# Tuning a nanobody against Blochmannia ribonuclease P protein

The target is the protein component of ribonuclease P from Blochmannia.

Target sequence: MNRKFLPKRARLLNLNEFIFVFQKPERVKTTGITLFSRSNRLGYPRIGLAISKKYVKYAHERNRIKRHIRETFRTCQHNLLAKDFVLTIRSKEIIYYKNKTLIQELEKLWYHHLC

Starting nanobody, numbered sequentially along the chain: QVQLVESGGGLVQPGGSLRLSCVASGFTDNKASIILYGWFRQAPGKEREGLSRIVIIGIDITSYSDSVKGRFTISRDNAKNTVYLQMNSLKPEDTAVYYCARVSSLRGERAKFDYWGQGTQVTVSS

Co-folded model of the target and the binder:
Amino acid sequence: MNRKFLPKRARLLNLNEFIFVFQKPERVKTTGITLFSRSNRLGYPRIGLAISKKYVKYAHERNRIKRHIRETFRTCQHNLLAKDFVLTIRSKEIIYYKNKTLIQELEKLWYHHLC
Amino acid sequence: QVQLVESGGGLVQPGGSLRLSCVASGFTDNKASIILYGWFRQAPGKEREGLSRIVIIGIDITSYSDSVKGRFTISRDNAKNTVYLQMNSLKPEDTAVYYCARVSSLRGERAKFDYWGQGTQVTVSS
């Protein structure tokens, strides 16, 4: 069983990478999540995570949510549009999602951006 | 009325430390908004120099110029609408008026800092 690796180059980490998205963002929302995106010229998608302690207080919950975000992104990355994405949390309710529900909500966001 | 007010400047000996504060008032808080602040300085006869930036998008992401990296730290207190610049290992060449600035819009190729404070003097001298 081969799992596709999410390399470091596919992550947004520095300030200028996040600013790039927010200069001309497109927005898609689900309950508790806002996904910002902007087309890039790299030929592959990238993902940056902005999960606030305001909405997800405990580190282990933030890490669980980050893990599912990265895993669902990694699984579909070769079918996504070449966009830079920033995923934000905007509701405390996301911490109460069972893993199945969380994965389904994340997949809705990714399916919006399939090529 | 939007306003940025710096404080915490003064006279300090070489090797010393200061913490600058920038209090923001009158800005509309929006959870979906990205907020970008910067610290700048200007010495007499010199061009204004960017020192540090912080972008706030639910988490804080920071950057520093090479001239201050490792010595200065930008941070914030969301409850107080305040951005800080902790300045350590100060040198005489750090003598300048220090300014806090905020971006009104990120649209375009470069962030444009449209809101500026009045500045606070920092003097590093024996």
């Amino acid at each position: 069983m081969n799992r596709k690796f999410l390399p470091k180059r596919a992550r947004l980490l520095n300030l200028n990478e996040f600013i790039f998205v927010f200069q001309k963002p497109e927005r898609v929302k689900t309950t508790g999540i806002t996904l910002f995106s902007r087309s890039n010229r790299l030929g592959y998608p990238r993902i940056g995570l902005a999960i606030s302690k305001k909405y997800v207080k405990y580190a282990h919950e933030r890490n669980r949510i980050k893990r599912h975000i990265r895993e669902t992104f990694r699984t579909c990355q070769h079918n996504l549009l070449a966009k830079d994405f920033v995923l934000t949390i905007r509701s405390k309710e996301i911490i109460y999602y069972k893993n199945k529900t969380l994965i389904q909500e994340l997949e809705k966001l990714w399916y919006h951006h399939l090529c | 009325q939007v306003q940025l007010v710096e404080s915490g400047g003064g006279l300090v000996q070489p090797g010393g430390s200061l913490r600058l504060s920038c209090v923001a008032s009158g800005f509309t808080d929006n959870k979906a908004s990205i907020i970008l602040y910067g610290w700048f300085r200007q010495a007499p006869g010199k061009e204004r120099e960017g020192l540090s930036r912080i972008v706030i998008i639910g988490i804080d992401i920071t950057s520093y110029s090479d001239s201050v990296k490792g010595r200065f730290t930008i941070s914030r207190d969301n409850a107080k609408n305040t951005v800080y610049l902790q300045m350590n290992s100060l040198k005489p060449e750090d003598t300048a008026v220090y300014y806090c600035a905020r971006v009104s819009s990120l649209r375009g190729e470069r962030a444009k800092f449209d809101y500026w404070g009045q500045g606070t003097q920092v003097t590093v001298s024996s």

All structures and outcomes here are computed predictions, and none has been checked by experiment.

## 1. V55L

Q: The binder's V55, in CDR2, rests against target L15. What does V55L do?

A: It is predicted to strengthen binding greatly, and this candidate becomes the working design. Leucine keeps target L15 and also reaches F18, so its extra length probably fills out a hydrophobic contact.

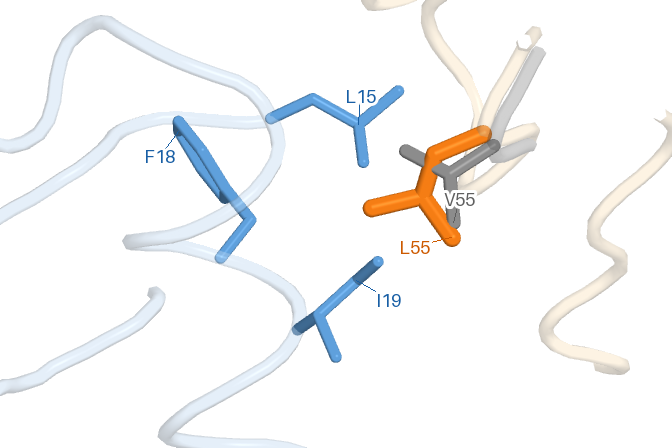
V55L beside target L15, F18 and I19, with the old side chain gray, the new one orange and target residues blue. Throughout, dashed lines are the polar contacts of just the one model drawn; the text follows the consensus of the predictions, so the two can differ.

## 2. L36F/G58E

Q: L36 in CDR1 grazes target L15 and I19, while the backbone of G58 in CDR2 hydrogen-bonds to target S52. How does L36F/G58E fare?

A: It comes out far behind in the prediction. The phenylalanine packs against target L15 and I19, and the glutamate meets Y55 and forms a salt bridge with R90. The bond to target S52 disappears, which may outweigh those gains, though either swap could be responsible.

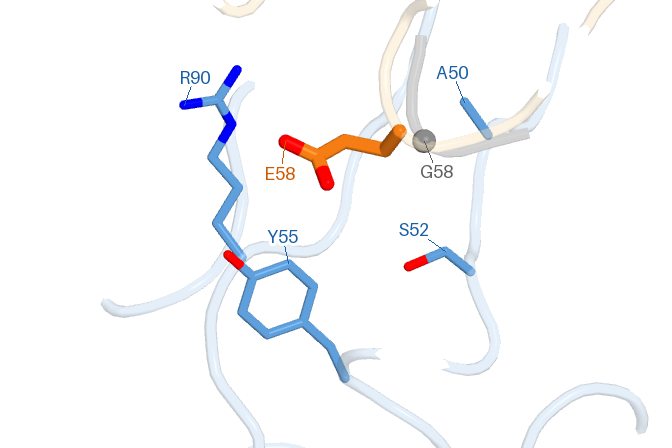
G58E with target A50, S52, Y55 and R90.

## 3. R107A/G108S

Q: In CDR3, R107 lies against target P25, and G108 shares a backbone-to-backbone hydrogen bond with target Q23. What follows from R107A/G108S?

A: The candidate is predicted to bind more weakly. Both new residues only brush the target, so losing the packing, the hydrogen bond or both is the likely cost.

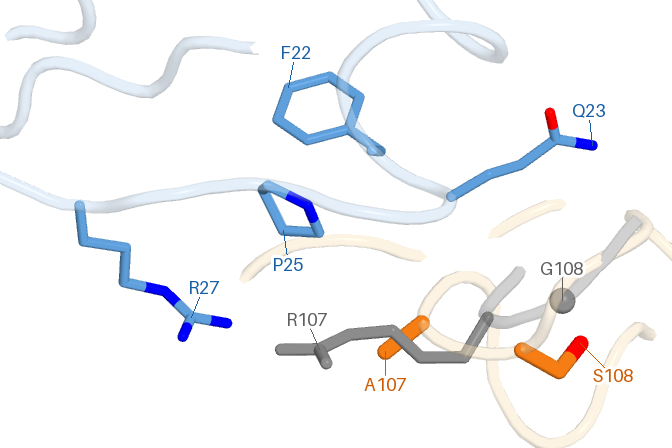
R107A/G108S with target F22, Q23, P25 and R27.

## 4. I54W/L106N

Q: I54 in CDR2 hardly reaches target L15, and L106 in CDR3 sits against target F22. What happens with I54W/L106N?

A: The predicted effect is strongly negative. The binder cannot be placed reliably, leaving no contacts to interpret. Tryptophan may be too bulky, or asparagine too polar for an aromatic neighbor.

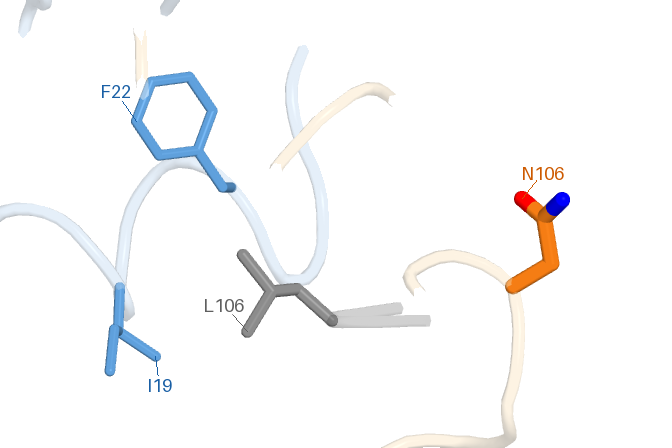
L106N, overlaid on the earlier design's pose, with target I19 and F22.

## 5. G58S

Q: Binder G58 holds target S52 through its backbone. Does the small swap G58S matter?

A: Yes, it is predicted to weaken binding. Serine keeps that bond and adds contact with target A50, so the contacts do not explain the drop. Perhaps the loop needs glycine's backbone freedom.

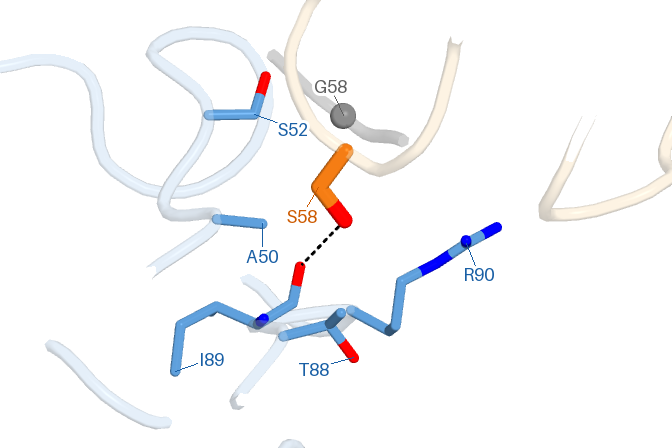
G58S with target A50, S52, T88, I89 and R90.

## 6. I34N/G108L

Q: I34 in CDR1 packs against target F22 and F36, and binder G108 bonds to the backbone of target Q23. Where does I34N/G108L land?

A: Far behind the working design in the prediction. Asparagine retains target F22 but loses F36, while leucine skims Q23 without the hydrogen bond. Poorer hydrophobic packing and the missing bond could both contribute.

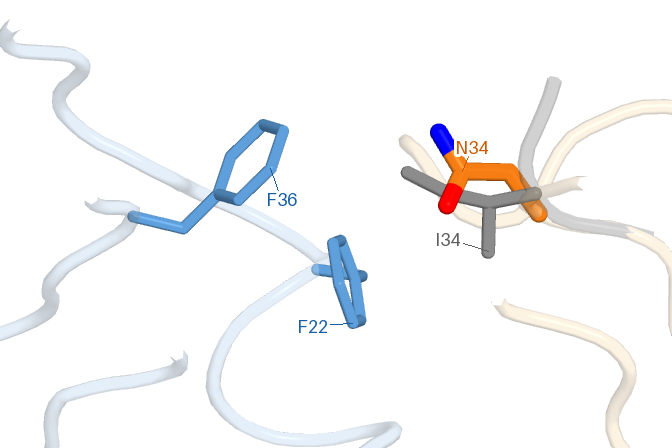
I34N with target F22 and F36.

## 7. L36W/I61W

Q: Binder L36 lightly touches target L15 and I19, and I61 in CDR2 leans on target L15 and F18. What comes of L36W/I61W?

A: This candidate is predicted to bind much more weakly, and no dependable arrangement of the complex emerges. One or both large rings may crowd the helical surface around target L15.

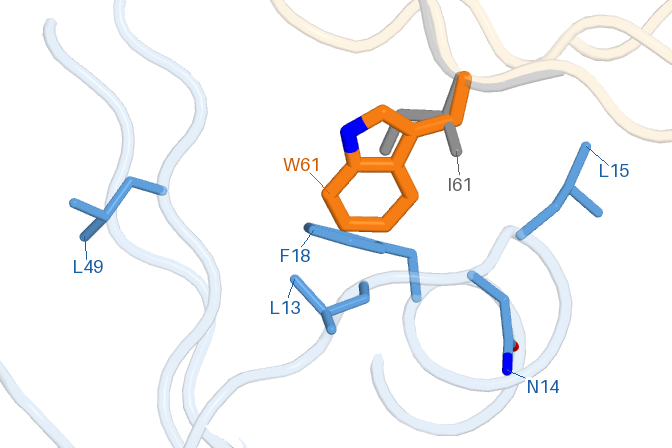
I61W, overlaid on the earlier design's pose, with target L13, N14, L15, F18 and L49.

## 8. R107E/R110T

Q: In CDR3, R107 contacts target P25, while R110 just brushes target Q23. How does R107E/R110T compare?

A: It comes out ahead in the prediction, and both swaps join the working design. E107 keeps target P25 and adds a salt bridge with R27, T110 stays peripheral, and binder L36 settles against target I19. An acid probably suits the neighborhood of target R27 better than another arginine, although neither swap is tested alone.

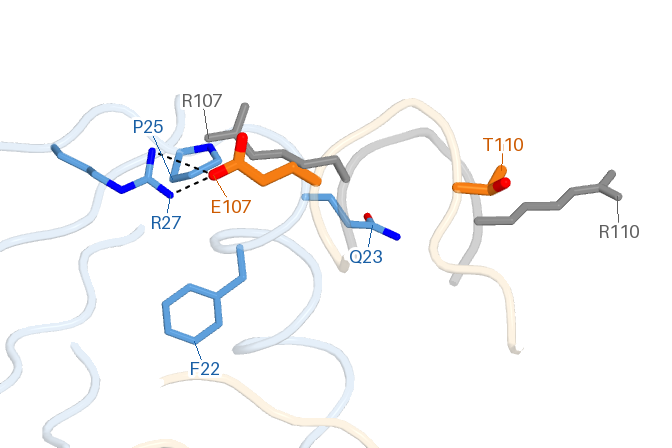
R107E/R110T with target F22, Q23, P25 and R27.

## 9. K31D/A111L

Q: K31 in CDR1 has no consistent target contact, and A111 in CDR3 grazes target Q23. What is the effect of K31D/A111L?

A: The candidate is predicted to bind more tightly and becomes the working design. D31 forms a salt bridge with target K54, packs against and hydrogen-bonds to Y55, and makes a backbone hydrogen bond to R90. Binder L111 and L106 both gain packing with target I19. Matching charge and added hydrophobic cover are both plausible causes.

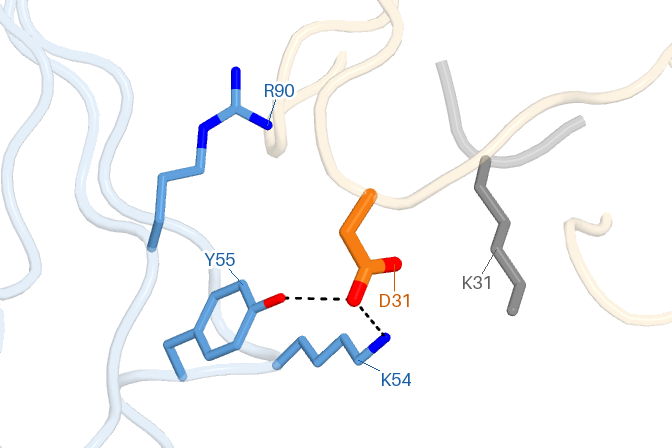
K31D with target K54, Y55 and R90, the old binder overlaid on the new pose.

## 10. L36N/E107V

Q: Binder L36 now rests on target L15 and I19, while E107 touches target P25 and pairs with R27. What does L36N/E107V do?

A: It is predicted to weaken binding sharply. Asparagine hardly reaches target I19, valine keeps P25 without the salt bridge, and binder L106 loses target F22. The cost probably reflects lost packing, lost charge pairing or both.

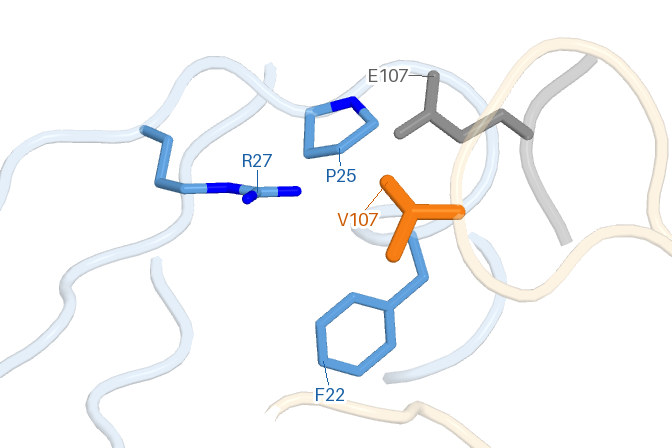
E107V with target F22, P25 and R27, the old binder overlaid on the new pose.

## 11. I59A/E107N

Q: I59 in CDR2 sits on target A50, and binder E107 engages target P25 and R27. How does I59A/E107N turn out?

A: The predicted effect is large and negative. Alanine still touches target A50, but asparagine gives up both P25 and R27. That points toward binder position 107, without clearing the other swap.

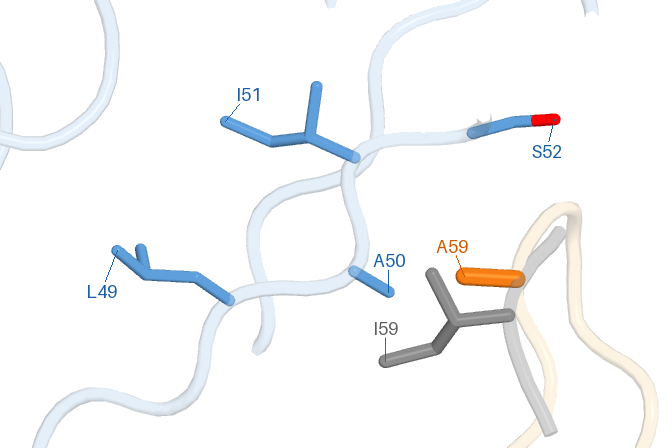
I59A with target L49, A50, I51 and S52.

## 12. L36I

Q: Binder L36 spans target L15 and I19. What happens with its isomer, in L36I?

A: The candidate is predicted to bind far more weakly. Isoleucine keeps target I19 but loses L15. Binder D31 also loses its hydrogen bond to target Y55, and binder L106 its contact with I19. Shape seems to matter here, since isoleucine is similarly hydrophobic but branches closer to the backbone.

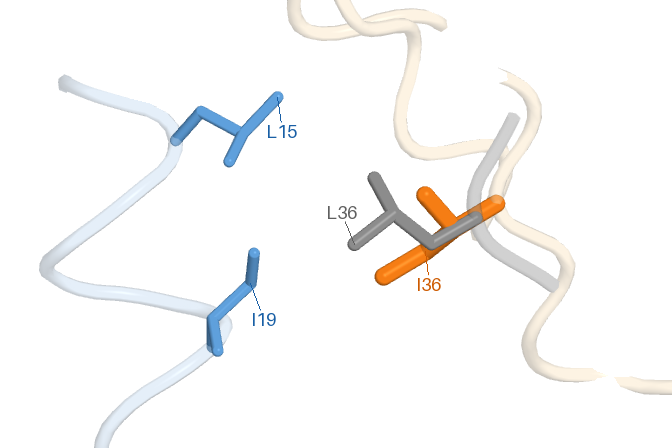
L36I with target L15 and I19.

## 13. A32D/I59A

Q: A32 in CDR1 skims target R90, and binder I59 contacts target A50. Where does A32D/I59A stand?

A: It falls behind in the prediction. D32 forms salt bridges with target K29 and R90, and A59 touches target A50, I51 and S52. However, binder D31 loses its backbone bond to target R90, and binder L106 leaves target I19. The new contacts may come at the expense of more useful ones.

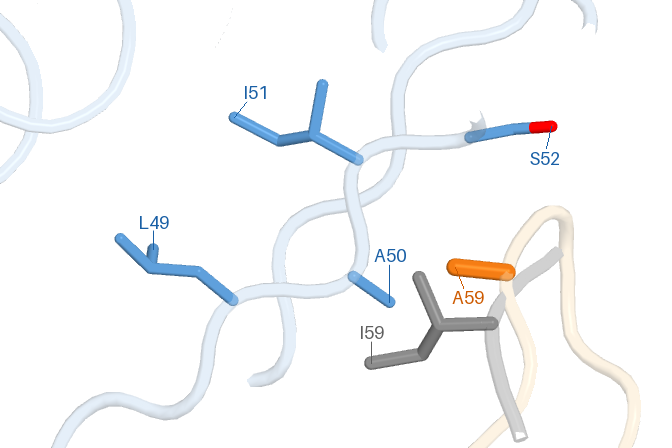
I59A beside target L49, A50, I51 and S52.

## 14. I57K/T62L

Q: In CDR2, I57 nestles among target F18, F22 and A50, while T62 scarcely meets target L15. What does I57K/T62L bring?

A: The pair is predicted to weaken binding. Lysine keeps target F22 but trades F18 and A50 for F36 and T88, and binder L62 remains marginal. A charge on this hydrophobic patch is the likelier problem, though the swaps are not separated.

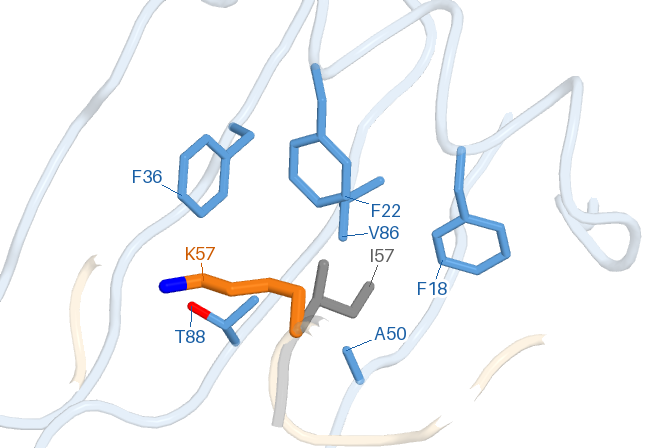
I57K with target F18, F22, F36, A50, V86 and T88.

## 15. G58Y/I59Q

Q: Binder G58 hydrogen-bonds to target S52, and its neighbor I59 lies against target A50. How does G58Y/I59Q fare?

A: It comes out far behind in the prediction. Tyrosine keeps the bond and packs against target S52, Y55, T88 and R90, while glutamine keeps target A50 and bonds to the I51 backbone. Yet binder D31 loses its bond to target R90, and binder L106 its packing on I19. The new side chains may shift the other loops.

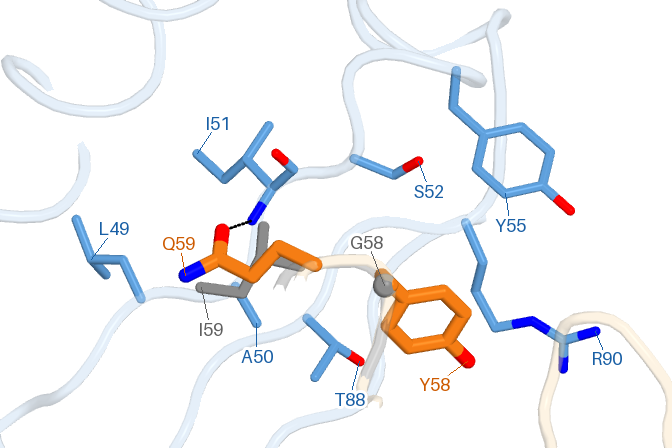
G58Y/I59Q with target L49, A50, I51, S52, Y55, T88 and R90.

## What the predictions favor

The best design in the series carries K31D/V55L/R107E/R110T/A111L and is predicted to bind much more tightly than the start.

Final sequence: QVQLVESGGGLVQPGGSLRLSCVASGFTDNDASIILYGWFRQAPGKEREGLSRILIIGIDITSYSDSVKGRFTISRDNAKNTVYLQMNSLKPEDTAVYYCARVSSLEGETLKFDYWGQGTQVTVSS

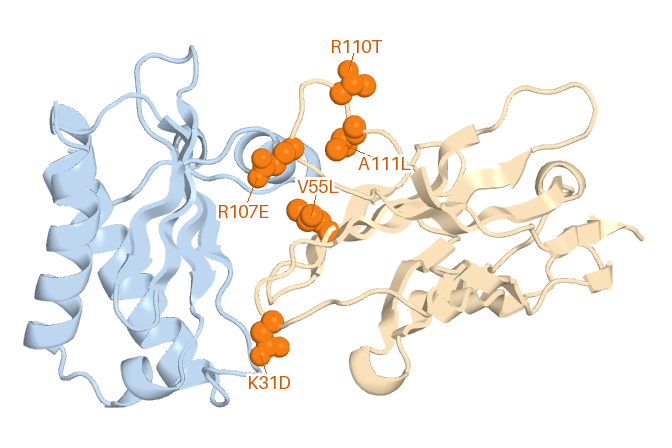
The final complex, with the target pale blue, the binder pale orange and side chains that differ from the start as orange spheres.

The predictions favor aliphatic side chains over the target's helical face of L15, F18, I19 and F22. The binder supplies I34, L36, L55, I57, I61, L106 and L111, and single swaps support leucine over valine at 55 and over isoleucine at 36. Nearby, binder I59 covers target A50, and binder R53 hydrogen-bonds to target N16.

Around this patch, they favor acids at binder positions 31 and 107, facing target K54 and R27, and glycines at 58 and 108, whose backbones bond to target S52 and Q23.

They disfavor replacing those glycines or putting polar, charged or bulky aromatic residues into the hydrophobic patch, though most of that evidence comes from paired swaps. Extra salt bridges or packing are no guarantee of tighter predicted binding, especially when existing contacts give way.